# Side-chain swaps in a minibinder against a Bacteroidia nuclear pore complex subunit

The target is a nuclear pore complex subunit from Bacteroidia.

Target sequence: MKDLYIDNTPSTPEINFKSSGHLSIKGKSLPEDPKKFYGPIFKWADNICAKEVELDIKLEYVNTSSSKRIIEFIKSLDNNRKIKKINLNWFYEADDPDMLEFGEMIQHSLRRTKSSYIEYEDSTE

Starting binder sequence: QSEIERMLRLLKSLARDPNLSEKEQERAARWYEILEALGGDPGSDPVIRELKKDPRIRKLLKKQ

Predicted starting complex, target first:
Amino acid sequence: MKDLYIDNTPSTPEINFKSSGHLSIKGKSLPEDPKKFYGPIFKWADNICAKEVELDIKLEYVNTSSSKRIIEFIKSLDNNRKIKKINLNWFYEADDPDMLEFGEMIQHSLRRTKSSYIEYEDSTE
Amino acid sequence: QSEIERMLRLLKSLARDPNLSEKEQERAARWYEILEALGGDPGSDPVIRELKKDPRIRKLLKKQ
């Protein structure tokens, strides 16, 4: 299978999914049609061959409809028995406790995915 | 079933509550979407337990 790359826009995140099992979603997610934007991501994951998956999520902002798609995507990996080991790296800004809460809440719904929460700072000075 | 439905109704009510700040309304809407996406999946039980730790939600559940 081939890698999946989608460049970011002001309203959609960068998607960088490598056949090696390193997956990342980074940026802002407020697409007008979240189902259409995230559809190729689910299709790619249906064909994943990697035995170990590392998923990096670094969302500066996510609207409610994108949150639903993110949850469903992570759960689809968690339920995929072809994957032997799944790590979720959830990146959040130090001053964004709502994003941390979102990552912690998703983890409560997962059965075998190991979550790590990684704080970062954006320097504006 | 009935606990999930109670929580969904409560979250929907909070998401539209004009007495809450916009941030509080958005947080409630996000929790609603997450719990709805789980649907009665066994994974919803930990989410409901986590929601019950919120003092505001606990207070409102006692009123229902």

All structures, and all verdicts on whether a swap strengthens, weakens or maintains binding, are computed rather than measured.

## 1. R27E+R30E+L38F

In the starting binder, the first parent, R27 forms a salt bridge with target E101, while R30 and L38 contact target F102 and S109, respectively. The candidate is predicted to be deleterious. It has no reliable pose; repulsion between the new glutamates and target D98 and E101 is plausible, though no swap is isolated.

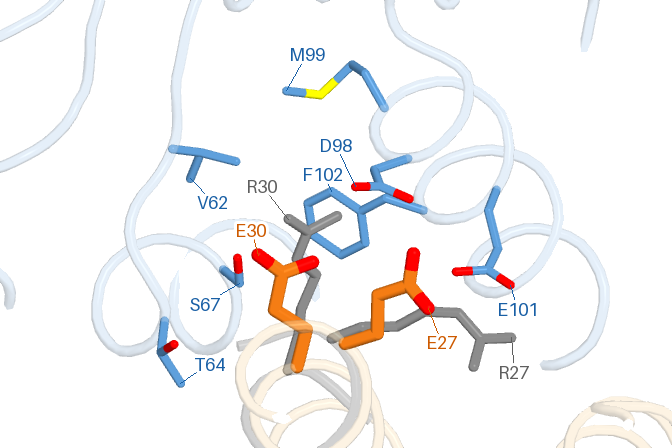
R27E and R30E overlaid on the parent's pose, with old side chains gray, new ones orange, and target residues, including E101 and F102, blue. In every panel, a dashed line is a polar contact in that particular model; the text goes by what most predictions agree on, which may be fewer bonds.

## 2. I34V

Binder I34, in helix 2, lies against target I71, F102 and M105. Shortening it is predicted to be neutral, and the parent stays. Valine loses the M105 contact, but binder L51 gains one, which may compensate.

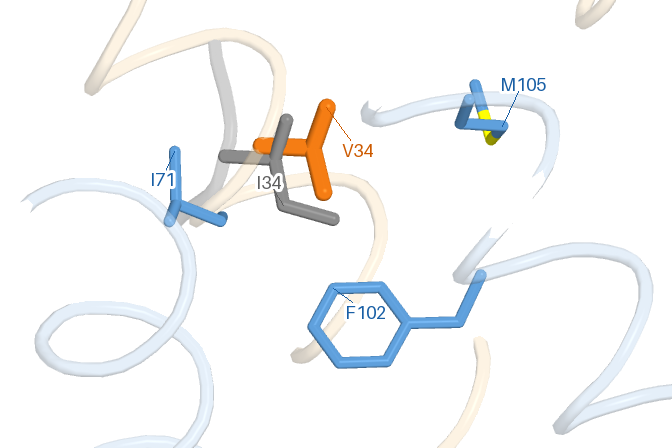
I34V beside target I71, F102 and M105.

## 3. R27Y+W31Y

Binder R27 pairs with target E101, and binder W31 hydrogen-bonds to that glutamate and touches target M105. The two tyrosines are predicted to be deleterious. Their placement is uncertain, but losing the charge pair may contribute.

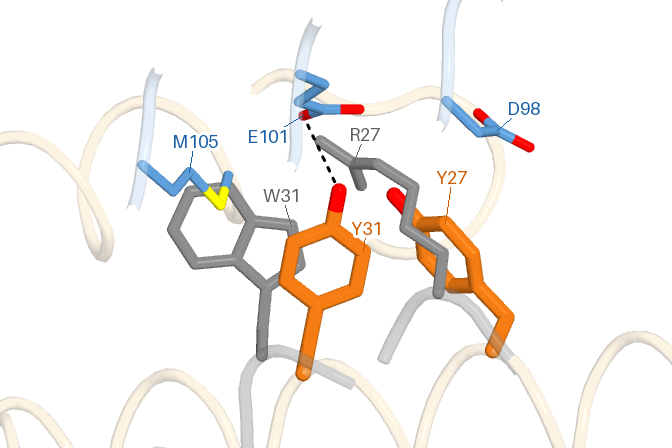
R27Y and W31Y near target D98, E101 and M105.

## 4. R27Y+A29Q

The salt-bridging binder R27 now changes alongside A29, which grazes target T64. The predicted effect is deleterious. No dependable pose emerges, and R27Y, shared with the previous candidate, is the likelier cause.

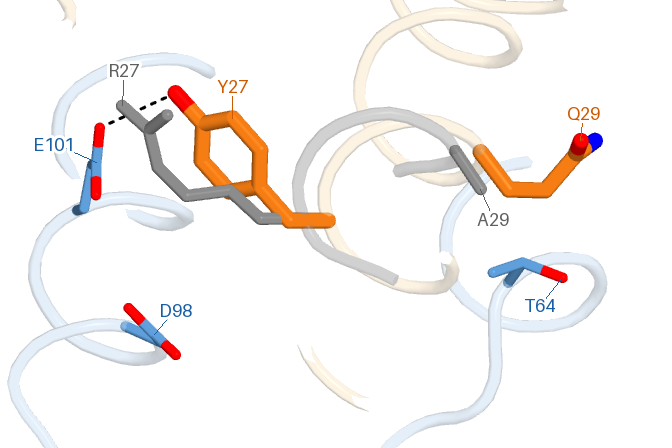
R27Y and A29Q with target T64, D98 and E101.

## 5. A37S

Binder A37, in helix 2, has no stable target contact. Serine is predicted to be beneficial, and this candidate becomes the parent. S37 meets target K75, where a small polar group may suit the lysine. Elsewhere, binder R27 and R30 gain target M105, binder W31 trades target E101 for H108, and binder I34 leaves target F102, so the benefit may reflect a wider resettling.

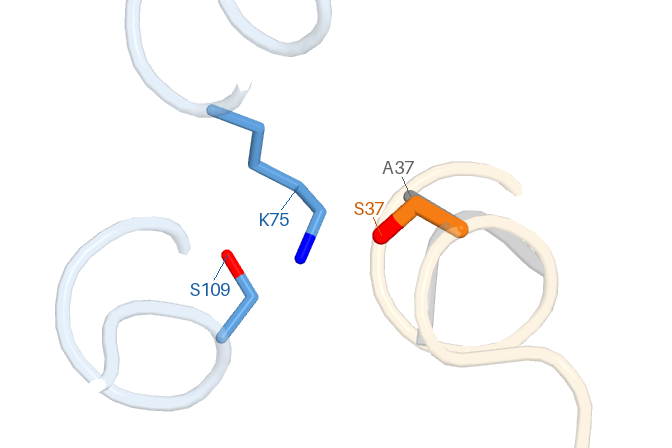
A37S near target K75 and S109, with the old binder overlaid on the new pose.

## 6. R27I

Binder R27 now rests against target M105 while keeping its salt bridge to target E101. Isoleucine is predicted to be strongly deleterious. The binder cannot be placed reliably, but this lone swap suggests that the position needs arginine's charge and reach.

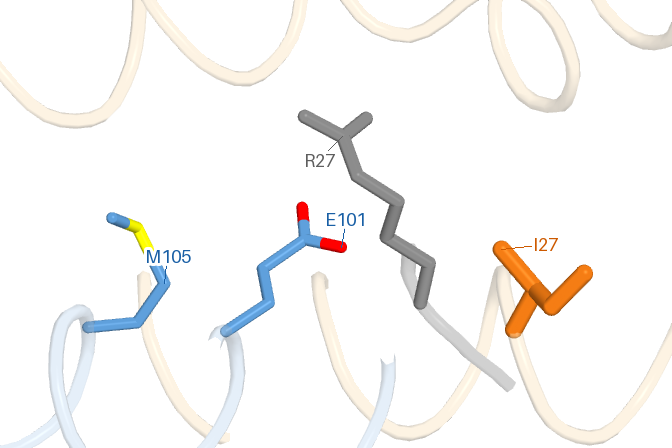
R27I beside target E101 and M105.

## 7. S37M

Binder S37 touches target K75. A methionine here is predicted to be deleterious. It contacts target I71 and E72 instead; binder E26 gains a hydrogen bond to target Y61, and binder R27 loses target M105. The longer side chain may push helix 2 into a poorer fit.

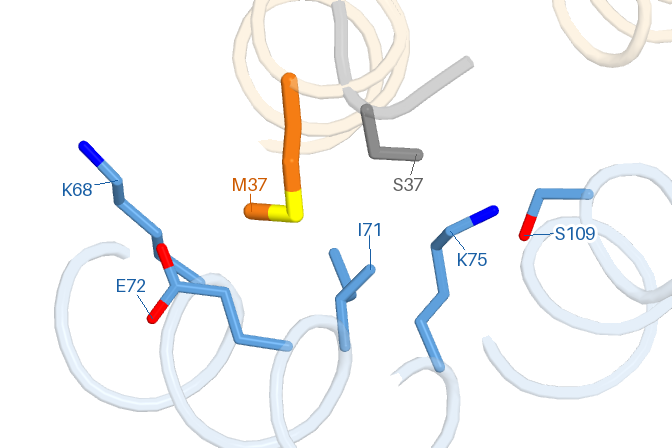
S37M among target K68, I71, E72 and K75.

## 8. E50F

Binder E50, in helix 3, lies against target H108. The swap is predicted to be deleterious. The model settles on no clear pose, perhaps because the rigid ring is too bulky here.

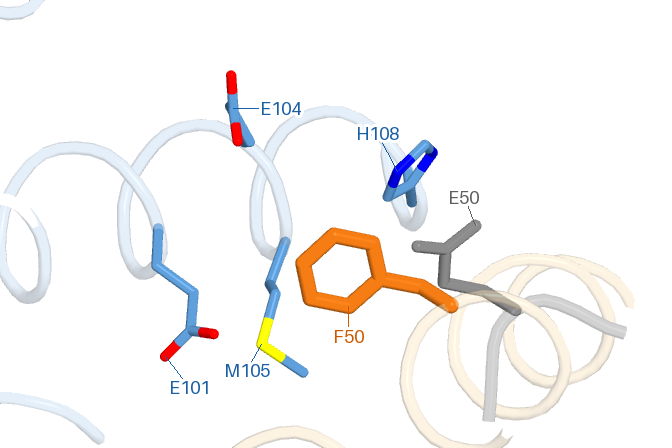
E50F near target E104, M105 and H108.

## 9. R30W+E33F+E50A

Binder R30 hydrogen-bonds to the target's S67 and V62 backbone and touches its F102 and M105. Binder E33 and E50 contact target K68 and H108, respectively. Together the swaps are predicted to be strongly beneficial, and all carry forward.

W30 keeps the nonpolar contacts, F33 spreads across target T64, K68 and I71, and A50 retains target H108. Binder V47 gains target S109 and binder R56 pairs with target D98, although S37 loses its contact. Added hydrophobic burial and fewer acidic groups may both help, but this candidate cannot apportion the credit.

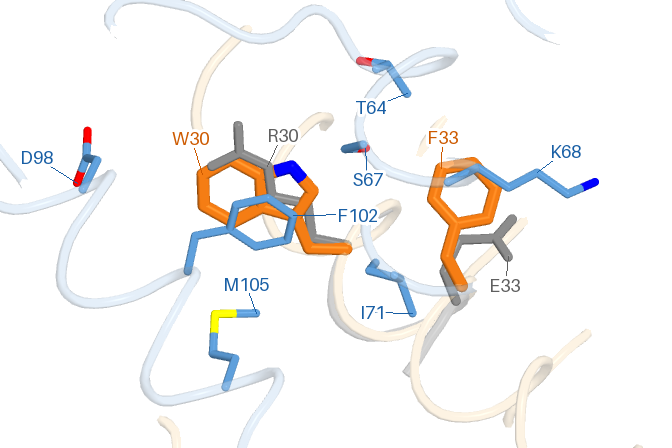
R30W and E33F against target T64, K68, I71, F102 and M105.

## 10. W30R

Binder W30 covers target F102 and M105. Restoring arginine is predicted to be beneficial, giving a new parent. R30 keeps the F102 contact and recovers the hydrogen bond to target S67, probably suiting this partly polar site better. The preceding gain therefore likely comes from E33F, E50A or both.

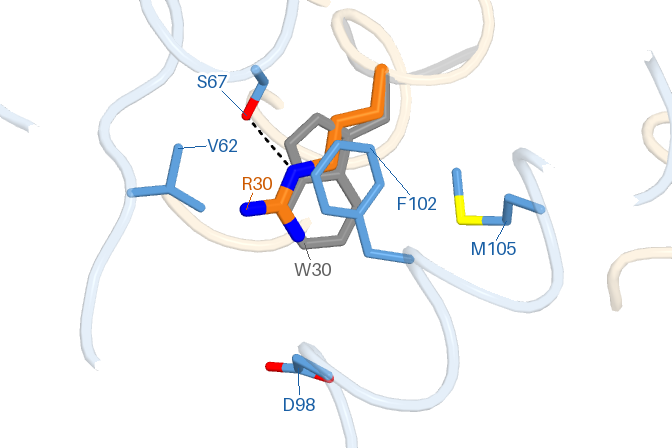
W30R near target V62, S67, F102 and M105.

## 11. R27F+A50L+R56L

Binder R27 and R56, the latter in helix 4, both form salt bridges with target E101, and R56 also with target D98. Binder A50 abuts target H108. The combination is predicted to be strongly deleterious. With no trustworthy pose, the likely explanation is that the acidic patch loses its partners, possibly compounded by crowding from L50.

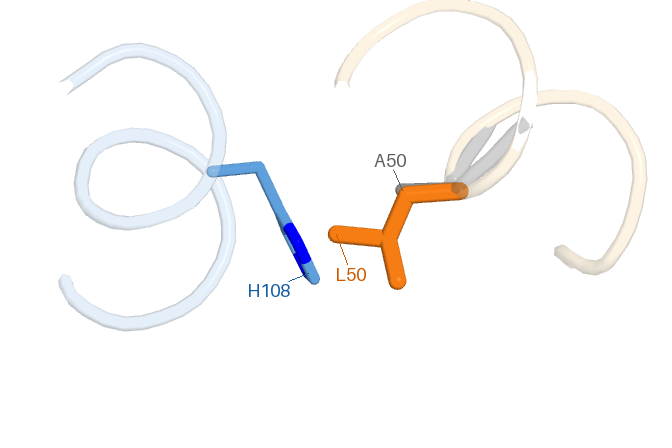
A50L beside target H108, overlaid on the parent's pose.

## 12. R27Y+R30W+F33D

Binder R27 pairs with target E101, R30 hydrogen-bonds to target S67, and F33 covers target T64, K68 and I71. Replacing all three is predicted to be strongly deleterious. The complex is poorly defined; besides removing both arginines, the swaps may force a charge against the target's nonpolar I71.

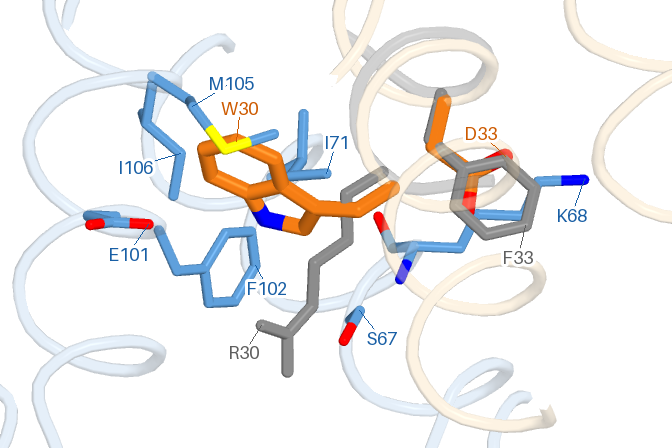
R30W and F33D overlaid on the parent's pose, near target S67, K68, I71 and F102.

## 13. E26H

Binder E26, in helix 2, only brushes target V62 and T64. Histidine is predicted to be deleterious. It nevertheless hydrogen-bonds to the target's T64 and V62 backbone and touches its N63, while binder L38 loses target K75. These contacts do not clearly explain the result.

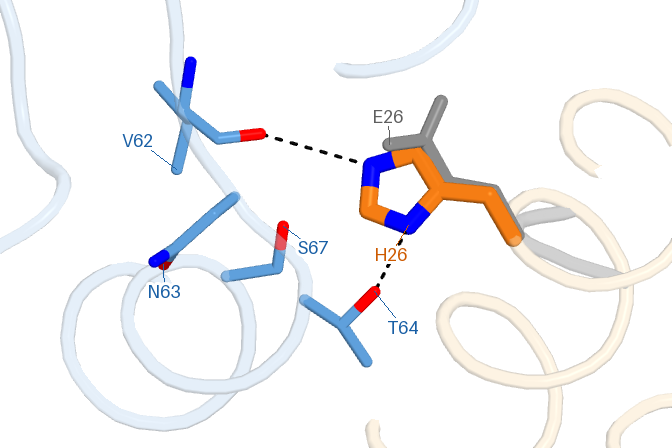
E26H beside target V62, N63 and T64.

## 14. E36Q

Binder E36 sits near the similarly charged target E72. Removing its charge is predicted to be neutral, so the parent is kept. Q36 skims target K68 and binder W31 gains target H108; the original repulsion probably costs little.

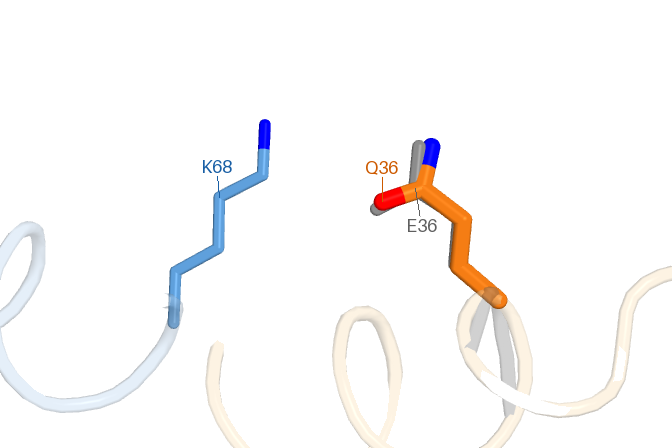
E36Q next to target K68.

## 15. I34S+E36H

Binder I34 nestles among target I71, M105 and I106, while binder E36 neighbours target E72. A strongly deleterious effect is predicted. No pose is well supported, but since position 36 tolerates glutamine, suspicion falls on a small polar serine facing a hydrophobic patch.

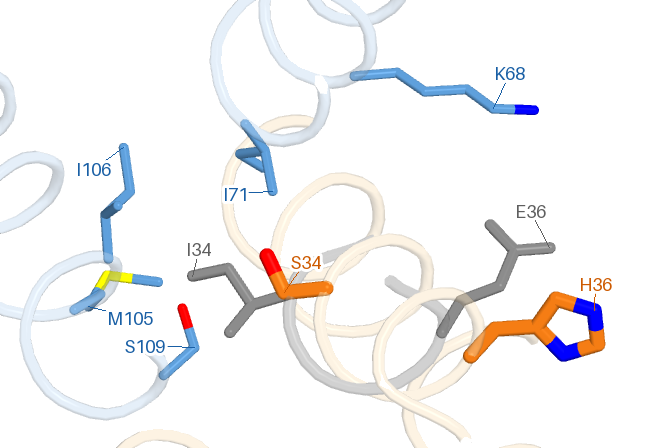
I34S and E36H overlaid on the parent's pose, near target K68, I71, M105 and I106.

## 16. R30T

Binder R30 hydrogen-bonds to target S67 and leans on target F102. Threonine is predicted to be strongly deleterious. It contacts target F102 and M105 but lacks the hydrogen bond, and binder L38 loses target K75. Tryptophan lacks the same bond, suggesting that arginine's long polar reach matters.

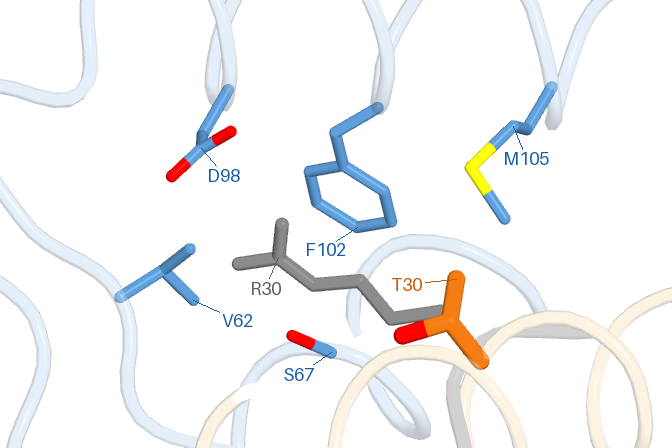
R30T near target S67, F102 and M105.

## 17. L38V+P46R

Binder L38 contacts target K75 and S109, while binder P46, in helix 3, scarcely reaches target H108. The pair is predicted to be beneficial and is kept. V38 retains target S109, R46 hydrogen-bonds to the backbone of target H108 and L110, and binder F33 loses target T64. Arginine may satisfy exposed carbonyls at the end of the target helix, although neither swap is tested alone.

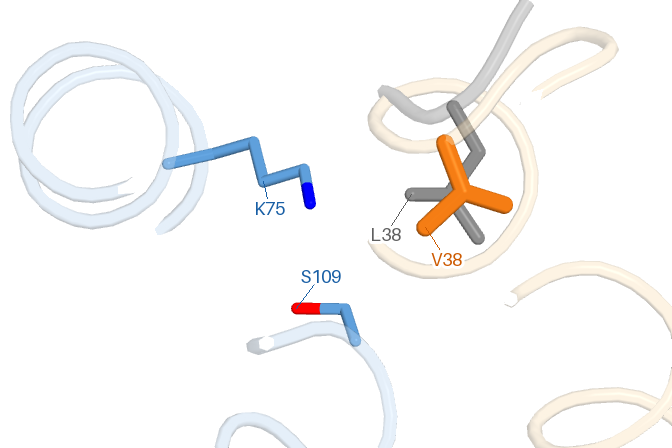
L38V beside target K75 and S109.

## The best design and what the predictions favor

Candidate 17 is the best overall, carrying E33F+A37S+L38V+P46R+E50A. It is predicted to bind far better than the start, with a confidently modelled interface.

Final binder sequence: QSEIERMLRLLKSLARDPNLSEKEQERAARWYFILESVGGDPGSDRVIRALKKDPRIRKLLKKQ

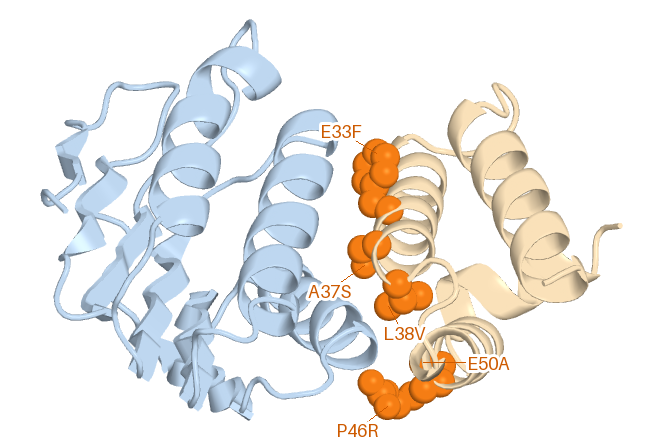
The final complex, with the target pale blue, the binder pale orange, and side chains that differ from the start as orange spheres.

The predictions favor a hydrophobic centre on helix 2, with binder W31, F33 and I34 covering target I71, M105 and I106. Valine is tolerated at position 34 in the starting design. Beside this centre, single swaps support arginine at binder position 27, pairing with target E101, and at 30, reaching the target's S67 and V62 backbone. In the final model, binder K23 and R56 add salt bridges to the target's acidic D98/E101 patch, and binder D41 pairs with target K75 and R111.

Toward the edges, the predictions favor a small serine at binder position 37. Valine at 38, a backbone-bonding arginine at 46 and alanine at 50 are supported only in combinations. The predictions argue against replacing R27 or R30, adding bulk at 37 or 50, and placing histidine at 26. Less directly, they also disfavor small polar or acidic side chains at 33 and 34.